User: A tyrosine on a loop flanks the largely hydrophobic sheet of this target, a gp53-like domain-containing protein from Parasutterella excrementihominis.

Target: MWFFITRDNSTGFTIQWGTGVNFSSSTIYITLPRTFTAFRSVVAVPGNTHGYGGIRANINSNSNIRMYSNSTSDGENTSWVALGFT

Starting minibinder: SYEILHKLFEKIMSTAQAKSLKEFRERLESAKKLAEKAEKEIKKLGDSYEDLKENLAAQKGLLDEMSEMLAEIEAKGGKFNFDHDFPFDESSN

How do they meet?

Advisor: The binder's helices cover the sheet and reach that tyrosine, target Y52, while its tail pairs with the target's first strand. All structures and binding effects here are computed, not measured. Each variant is compared with the parent, the best design so far, and its mutations are kept only if it improves on it.

User: Binder S1 has no steady contact, L5 touches target Y52, and F9 lies on target V43, V45 and S79 to V81. Would S1G/L5Y/F9Y tighten or loosen the grip?

Advisor: Loosen it, the predictions say. Y5 moves to target V45 and P46, and Y9 hydrogen-bonds to the backbone of target G18 and W80. Burying a hydroxyl may cost more than those bonds repay, though no mutation is isolated.

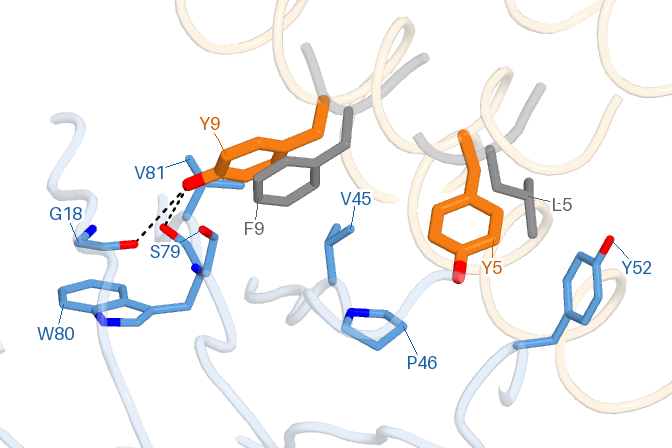
F9Y and L5Y near target V45, Y52 and W80, with old side chains gray, new ones orange and target residues blue. Only one of the repeated predictions is pictured each time, with dashes for its possible hydrogen bonds; some don't hold up in repeat predictions, and the text doesn't count them.

User: Binder N55 bonds to target A44's backbone and touches Y52; binder E90 pairs with target M1. Is N55D/E90S a better binder than the parent?

Advisor: No, they're predicted to be on par. D55 bonds to target Y52 and forms a salt bridge with R56, perhaps offsetting the lost bonds, while S90 disengages.

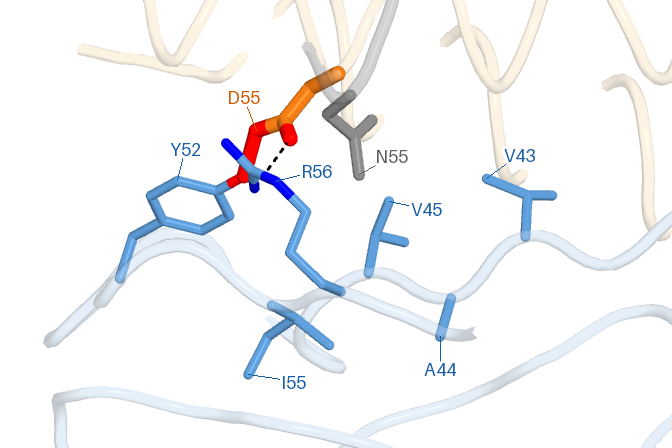
N55D beside target A44, Y52 and R56.

User: Binder L62 covers target S41 to V43, V81 and L83. Binder F88 pairs with target F3, and D89 grazes target M1 and W2. Is L62V/F88A/D89E an upgrade or a downgrade?

Advisor: Neither; a sideways move in the predictions. V62 reaches the same patch, suggesting a smaller hydrophobic residue suffices. A88 lets go, and E89 meets target W2.

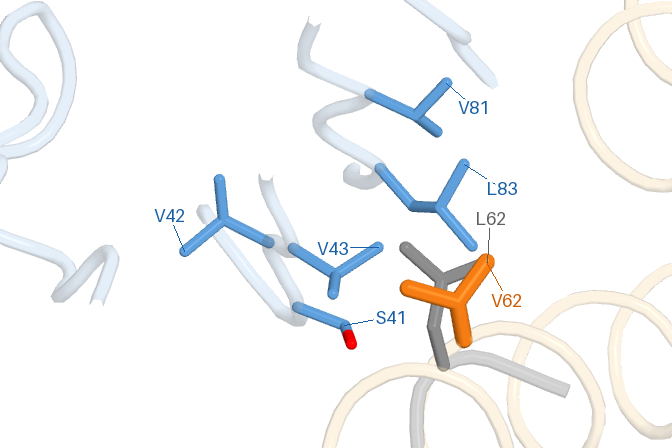
L62V over target V43, V81 and L83.

User: Binder Y2 touches target Y52, and A16 rests on target I15 and W17. Would Y2K/A16P lose grip?

Advisor: Yes, a large loss is predicted, with no reliable placement of the binder. Proline may disrupt the first helix, though losing the tyrosine could contribute.

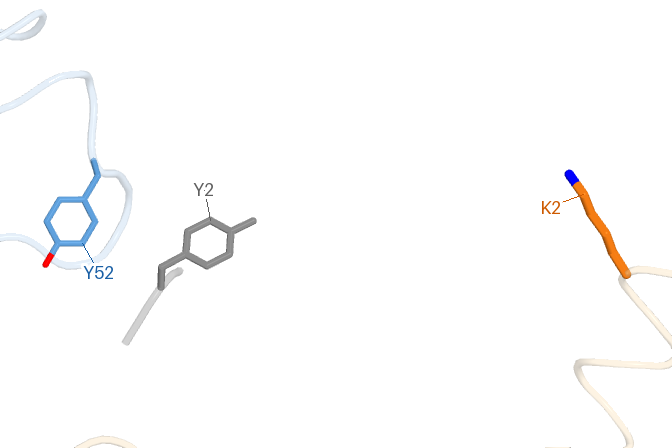
Y2K beside target Y52, with the variant laid onto the parent's pose.

User: Would Y2V alone, replacing that ring against target Y52, tighten or loosen the grip?

Advisor: Loosen it, as modelled. V2 touches target T49 and Y52, but binder L5 and N55 stop packing against Y52. The ring may help organize that cluster.

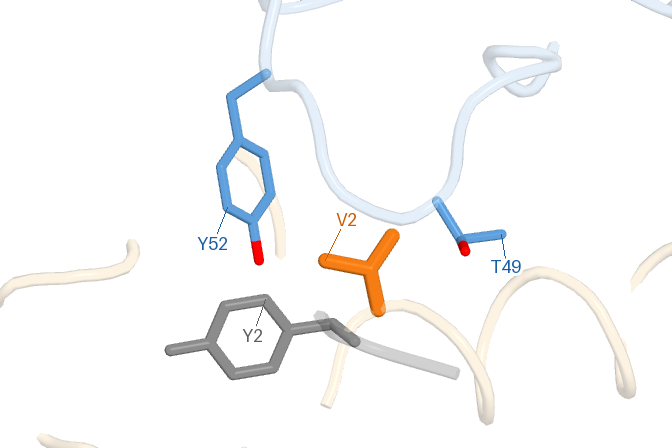
Y2V near target T49 and Y52.

User: Binder D83 bonds through its backbone to target T6 and R7, and through its side chain to N9. Does D83T make a better binder?

Advisor: Yes, it's predicted to, and it becomes the parent. T83 keeps only the R7 pairing, while binder A16 gains a bond to target T6. Threonine's preference for strands may steady the tail.

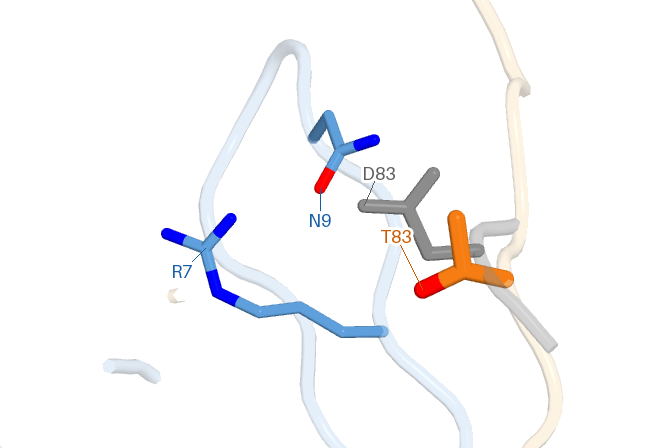
D83T beside target R7 and N9.

User: Binder F86 lies against target F4. Is F86S an upgrade or a downgrade?

Advisor: A predicted downgrade. S86 only brushes target F3; a small polar side chain probably cannot replace the aromatic packing.

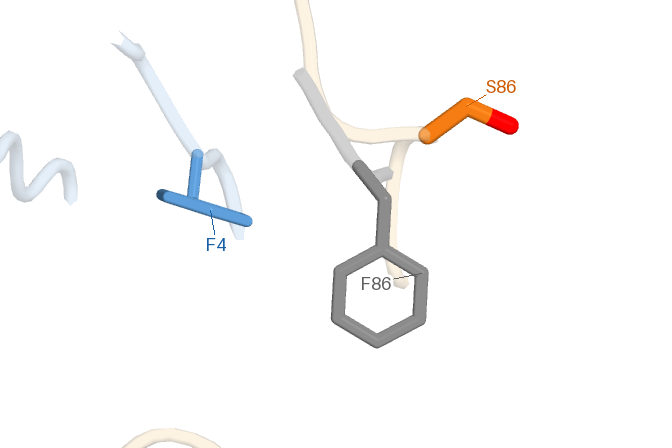
F86S beside target F4.

User: Binder F9 sits among target V43, V45, S79, W80 and V81. Would F9W lose grip?

Advisor: Yes, its predicted grip loosens greatly. W9 touches the same residues, but binder Y2, Q59 and L62 each lose a contact. The larger ring may wedge the helices away.

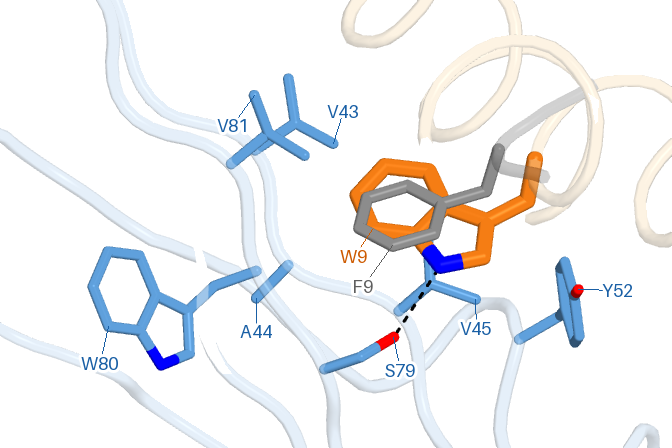
F9W among target V43, V45 and W80.

User: Binder Q17 touches target W17, F82 spans target T6 to D8, and E90 now has no steady partner. Would Q17T/F82V/E90D tighten or loosen the grip?

Advisor: It's expected to loosen it. T17 retains its contact and D90 pairs with target M1, but V82 misses target T6. That reduced coverage may be the cost.

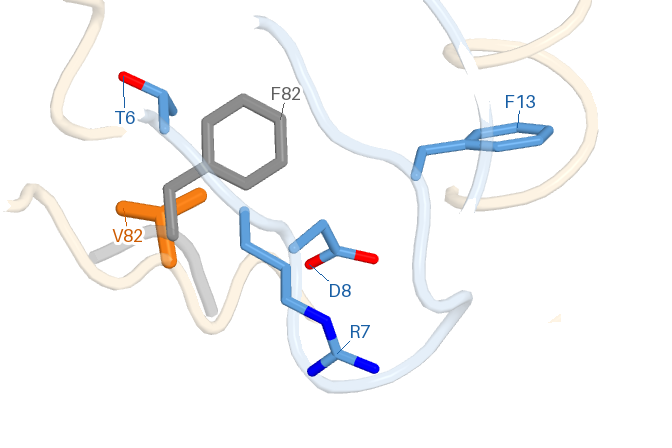
F82V near target T6, R7 and D8.

User: Binder Y2 now meets target T49 and Y52, and F9 occupies its valine-lined pocket. Is Y2V/F9M a better binder?

Advisor: No, a poorer one by prediction. V2 adds target G51, M9 trades target W80 for A44, and binder N55 loses its packing against target Y52. Y2V already hurt alone, so methionine need not be responsible.

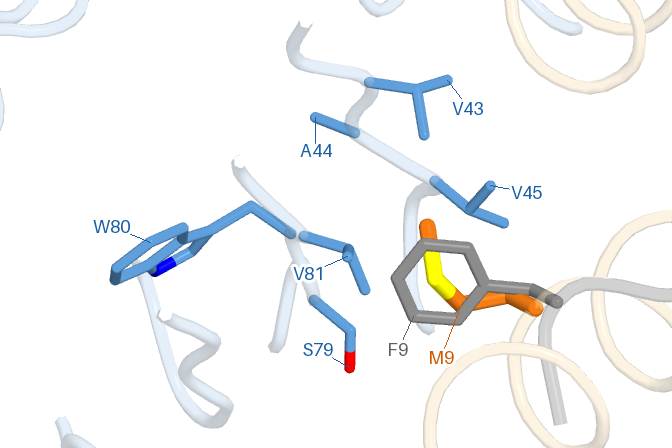
F9M among target V43, A44 and V81.

User: Binder A16 touches target I15 and bonds to T6. Is A16F an upgrade or a downgrade?

Advisor: A downgrade, as computed. F16 reaches target I15, V81 and L83, but the T6 bond disappears and binder Q17 leaves target W17. There is probably too little room for a ring.

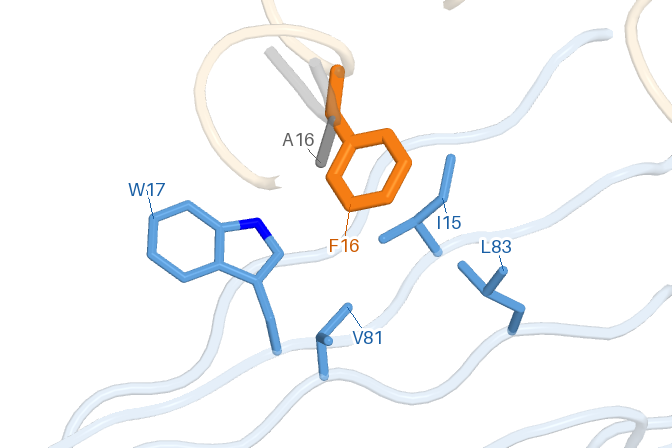
A16F near target I15, V81 and L83.

User: Binder L62 covers the hydrophobic patch around target V43, and F82 spans target T6 to D8. Would L62K/F82G lose grip?

Advisor: Yes, severely, and the modelled binder shifts. K62 touches target V43 and bonds to N58, G82 hardly makes contact, and binder F9 slides toward target Y52. Burying a charge and removing a ring could both contribute.

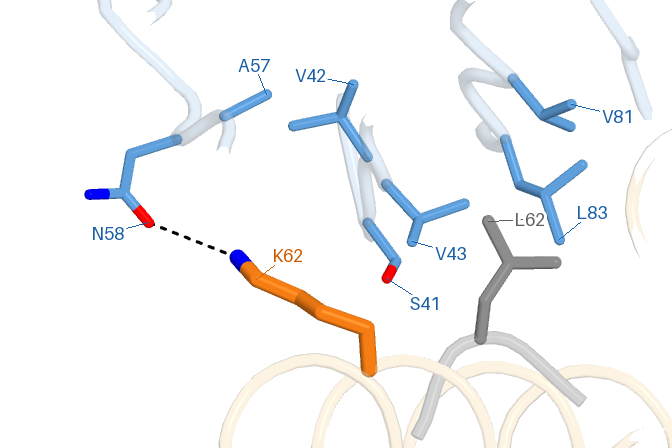
L62K near target V43, N58 and L83.

User: Would F9L, replacing the ring between target V43 and W80, tighten or loosen the grip?

Advisor: Loosen it sharply, by prediction. L9 keeps target V45, S79 and V81 but misses V43 and W80. The pocket seems to need reach and shape as well as hydrophobicity.

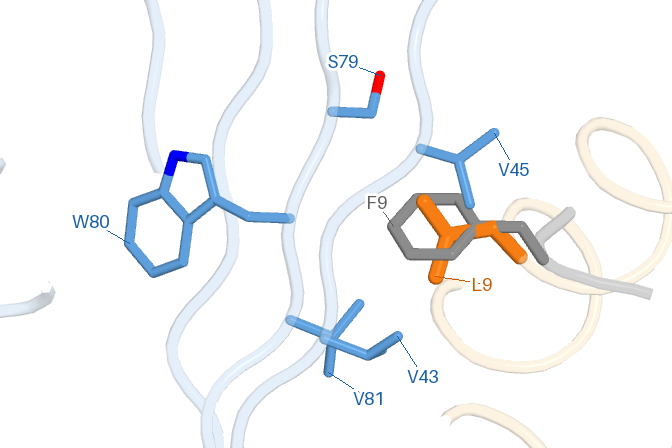
F9L among target V43, V45 and W80.

User: Binder Y2 meets target T49 and Y52, Q17 target W17, and L62 the patch around target V43. Is Y2F/Q17M/L62R a better binder?

Advisor: No, it's predicted to be far poorer. F2 keeps target Y52 and M17 keeps target W17. R62 makes new hydrogen bonds, including to target N58, but abandons V81 and L83. As with lysine, charge here is the likely problem, though neither is tested alone.

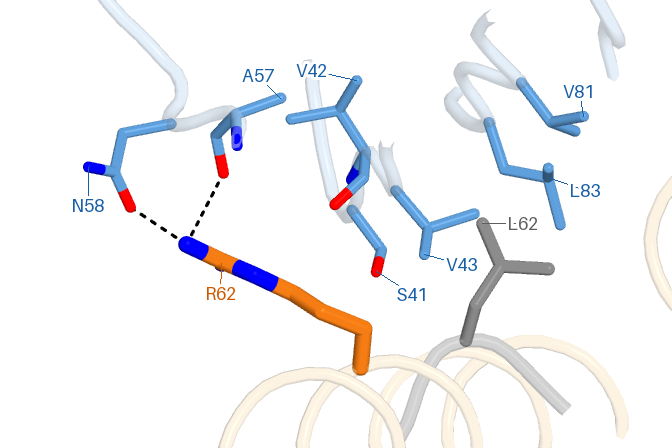
L62R near target V42, A57 and N58.

User: Binder M13 touches target W17, and M69 lies on target F13, R40 and L83 to F85. Is M13I/M69I an upgrade or a downgrade?

Advisor: A predicted upgrade, and both mutations carry forward. I13 adds target V81, while I69 keeps target F13, R40 and F85. Isoleucine may lose less flexibility on binding, but either mutation could be responsible.

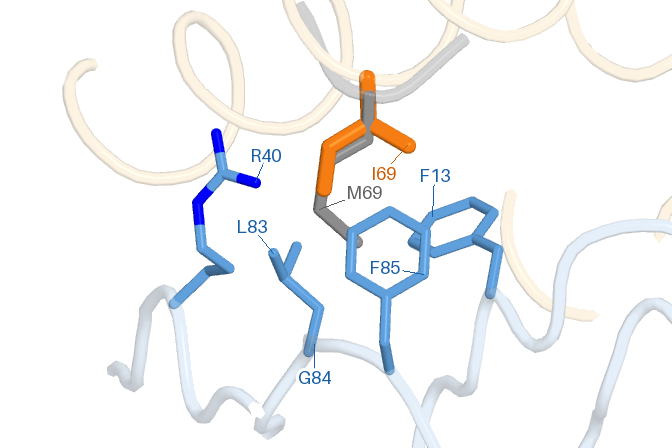
M69I beside target F13, R40 and F85.

User: Binder Q17 rests against target W17. Would Q17V lose grip?

Advisor: No, its expected grip stays about the same. V17 still touches the tryptophan, so the amide seems dispensable. The parent keeps Q17.

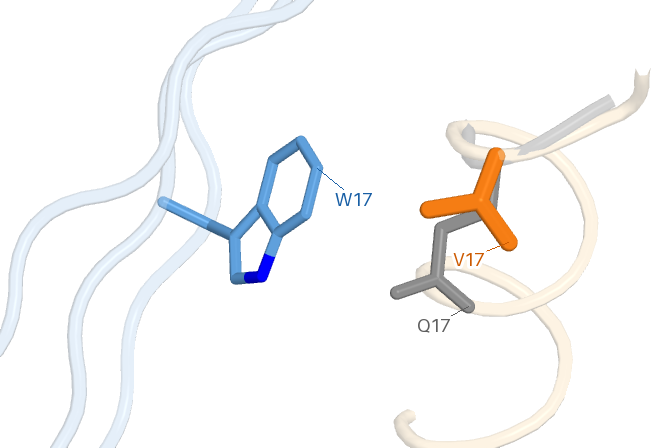
Q17V against target W17.

User: Binder L52 grazes the loop around target Y52, and F88 grazes target W2 and F3. Binder E65 touches target S41 and L83 and forms a salt bridge with R40. Would L52A/E65R/F88Y tighten or loosen the grip?

Advisor: Neither, the predictions suggest. A52 loses contact, Y88 brushes target W2, and R65 keeps only target S41. Binder E72 also loses its bridge to target R40, so these charge pairs may add little.

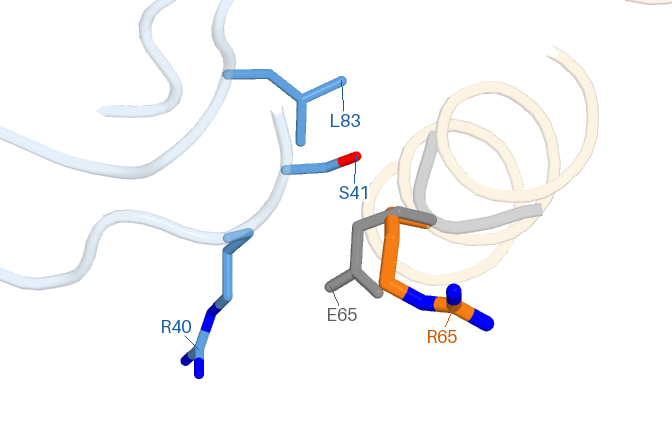
E65R near target R40, S41 and L83.

User: Binder F9 now touches target V45 and S79 to V81, P87 meets target F3, and D89 skims target M1 to F3. Is F9M/P87L/D89G a better binder?

Advisor: Yes, it's the better binder by prediction, and becomes the parent. M9 adds target V43 and A44. L87 pairs backbones with target F3 and touches P33, while G89 pairs with target M1. Replacing proline frees a backbone NH, plausibly extending the strand pairing, although no mutation can be credited alone.

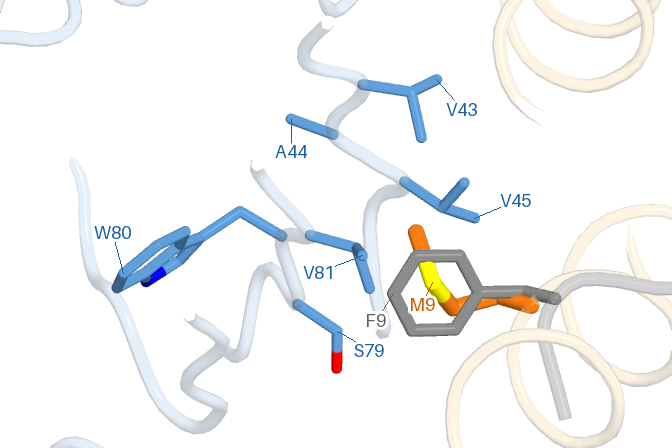
F9M among target V43, A44, V45 and W80.

User: Which design comes out best?

Advisor: The one carrying F9M/M13I/M69I/D83T/P87L/D89G, predicted to bind far better than the start, with a confidently modelled interface.

Its sequence: SYEILHKLMEKIISTAQAKSLKEFRERLESAKKLAEKAEKEIKKLGDSYEDLKENLAAQKGLLDEMSEILAEIEAKGGKFNFTHDFLFGESSN

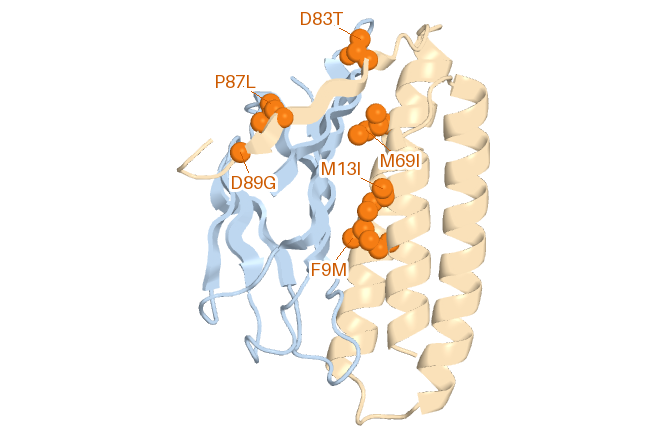
The final complex, with the target pale blue, the binder pale orange and mutated side chains as orange spheres.

User: What does this target want from a binder?

Advisor: The predictions favor closely fitted hydrophobic side chains on the sheet. That means phenylalanine or methionine at binder position 9, reaching across the pocket by target V45 and W80, leucine or valine at 62, and a small alanine at 16. Isoleucines at 13 and 69 are favored as a pair, and tyrosine at 2 suits the loop around target Y52.

Along the target's first strand, they favor a tail that pairs readily, with threonine at 83, phenylalanines at 82 and 86, and leucine at 87 and glycine at 89 as introduced alongside M9. Binder positions 17, 65 and 88 appear more forgiving.

They disfavor tryptophan or leucine at 9, bulk at 16 and serine at 86. From combined mutations, they also argue against tyrosine at 9, proline at 16 and a positive charge at 62.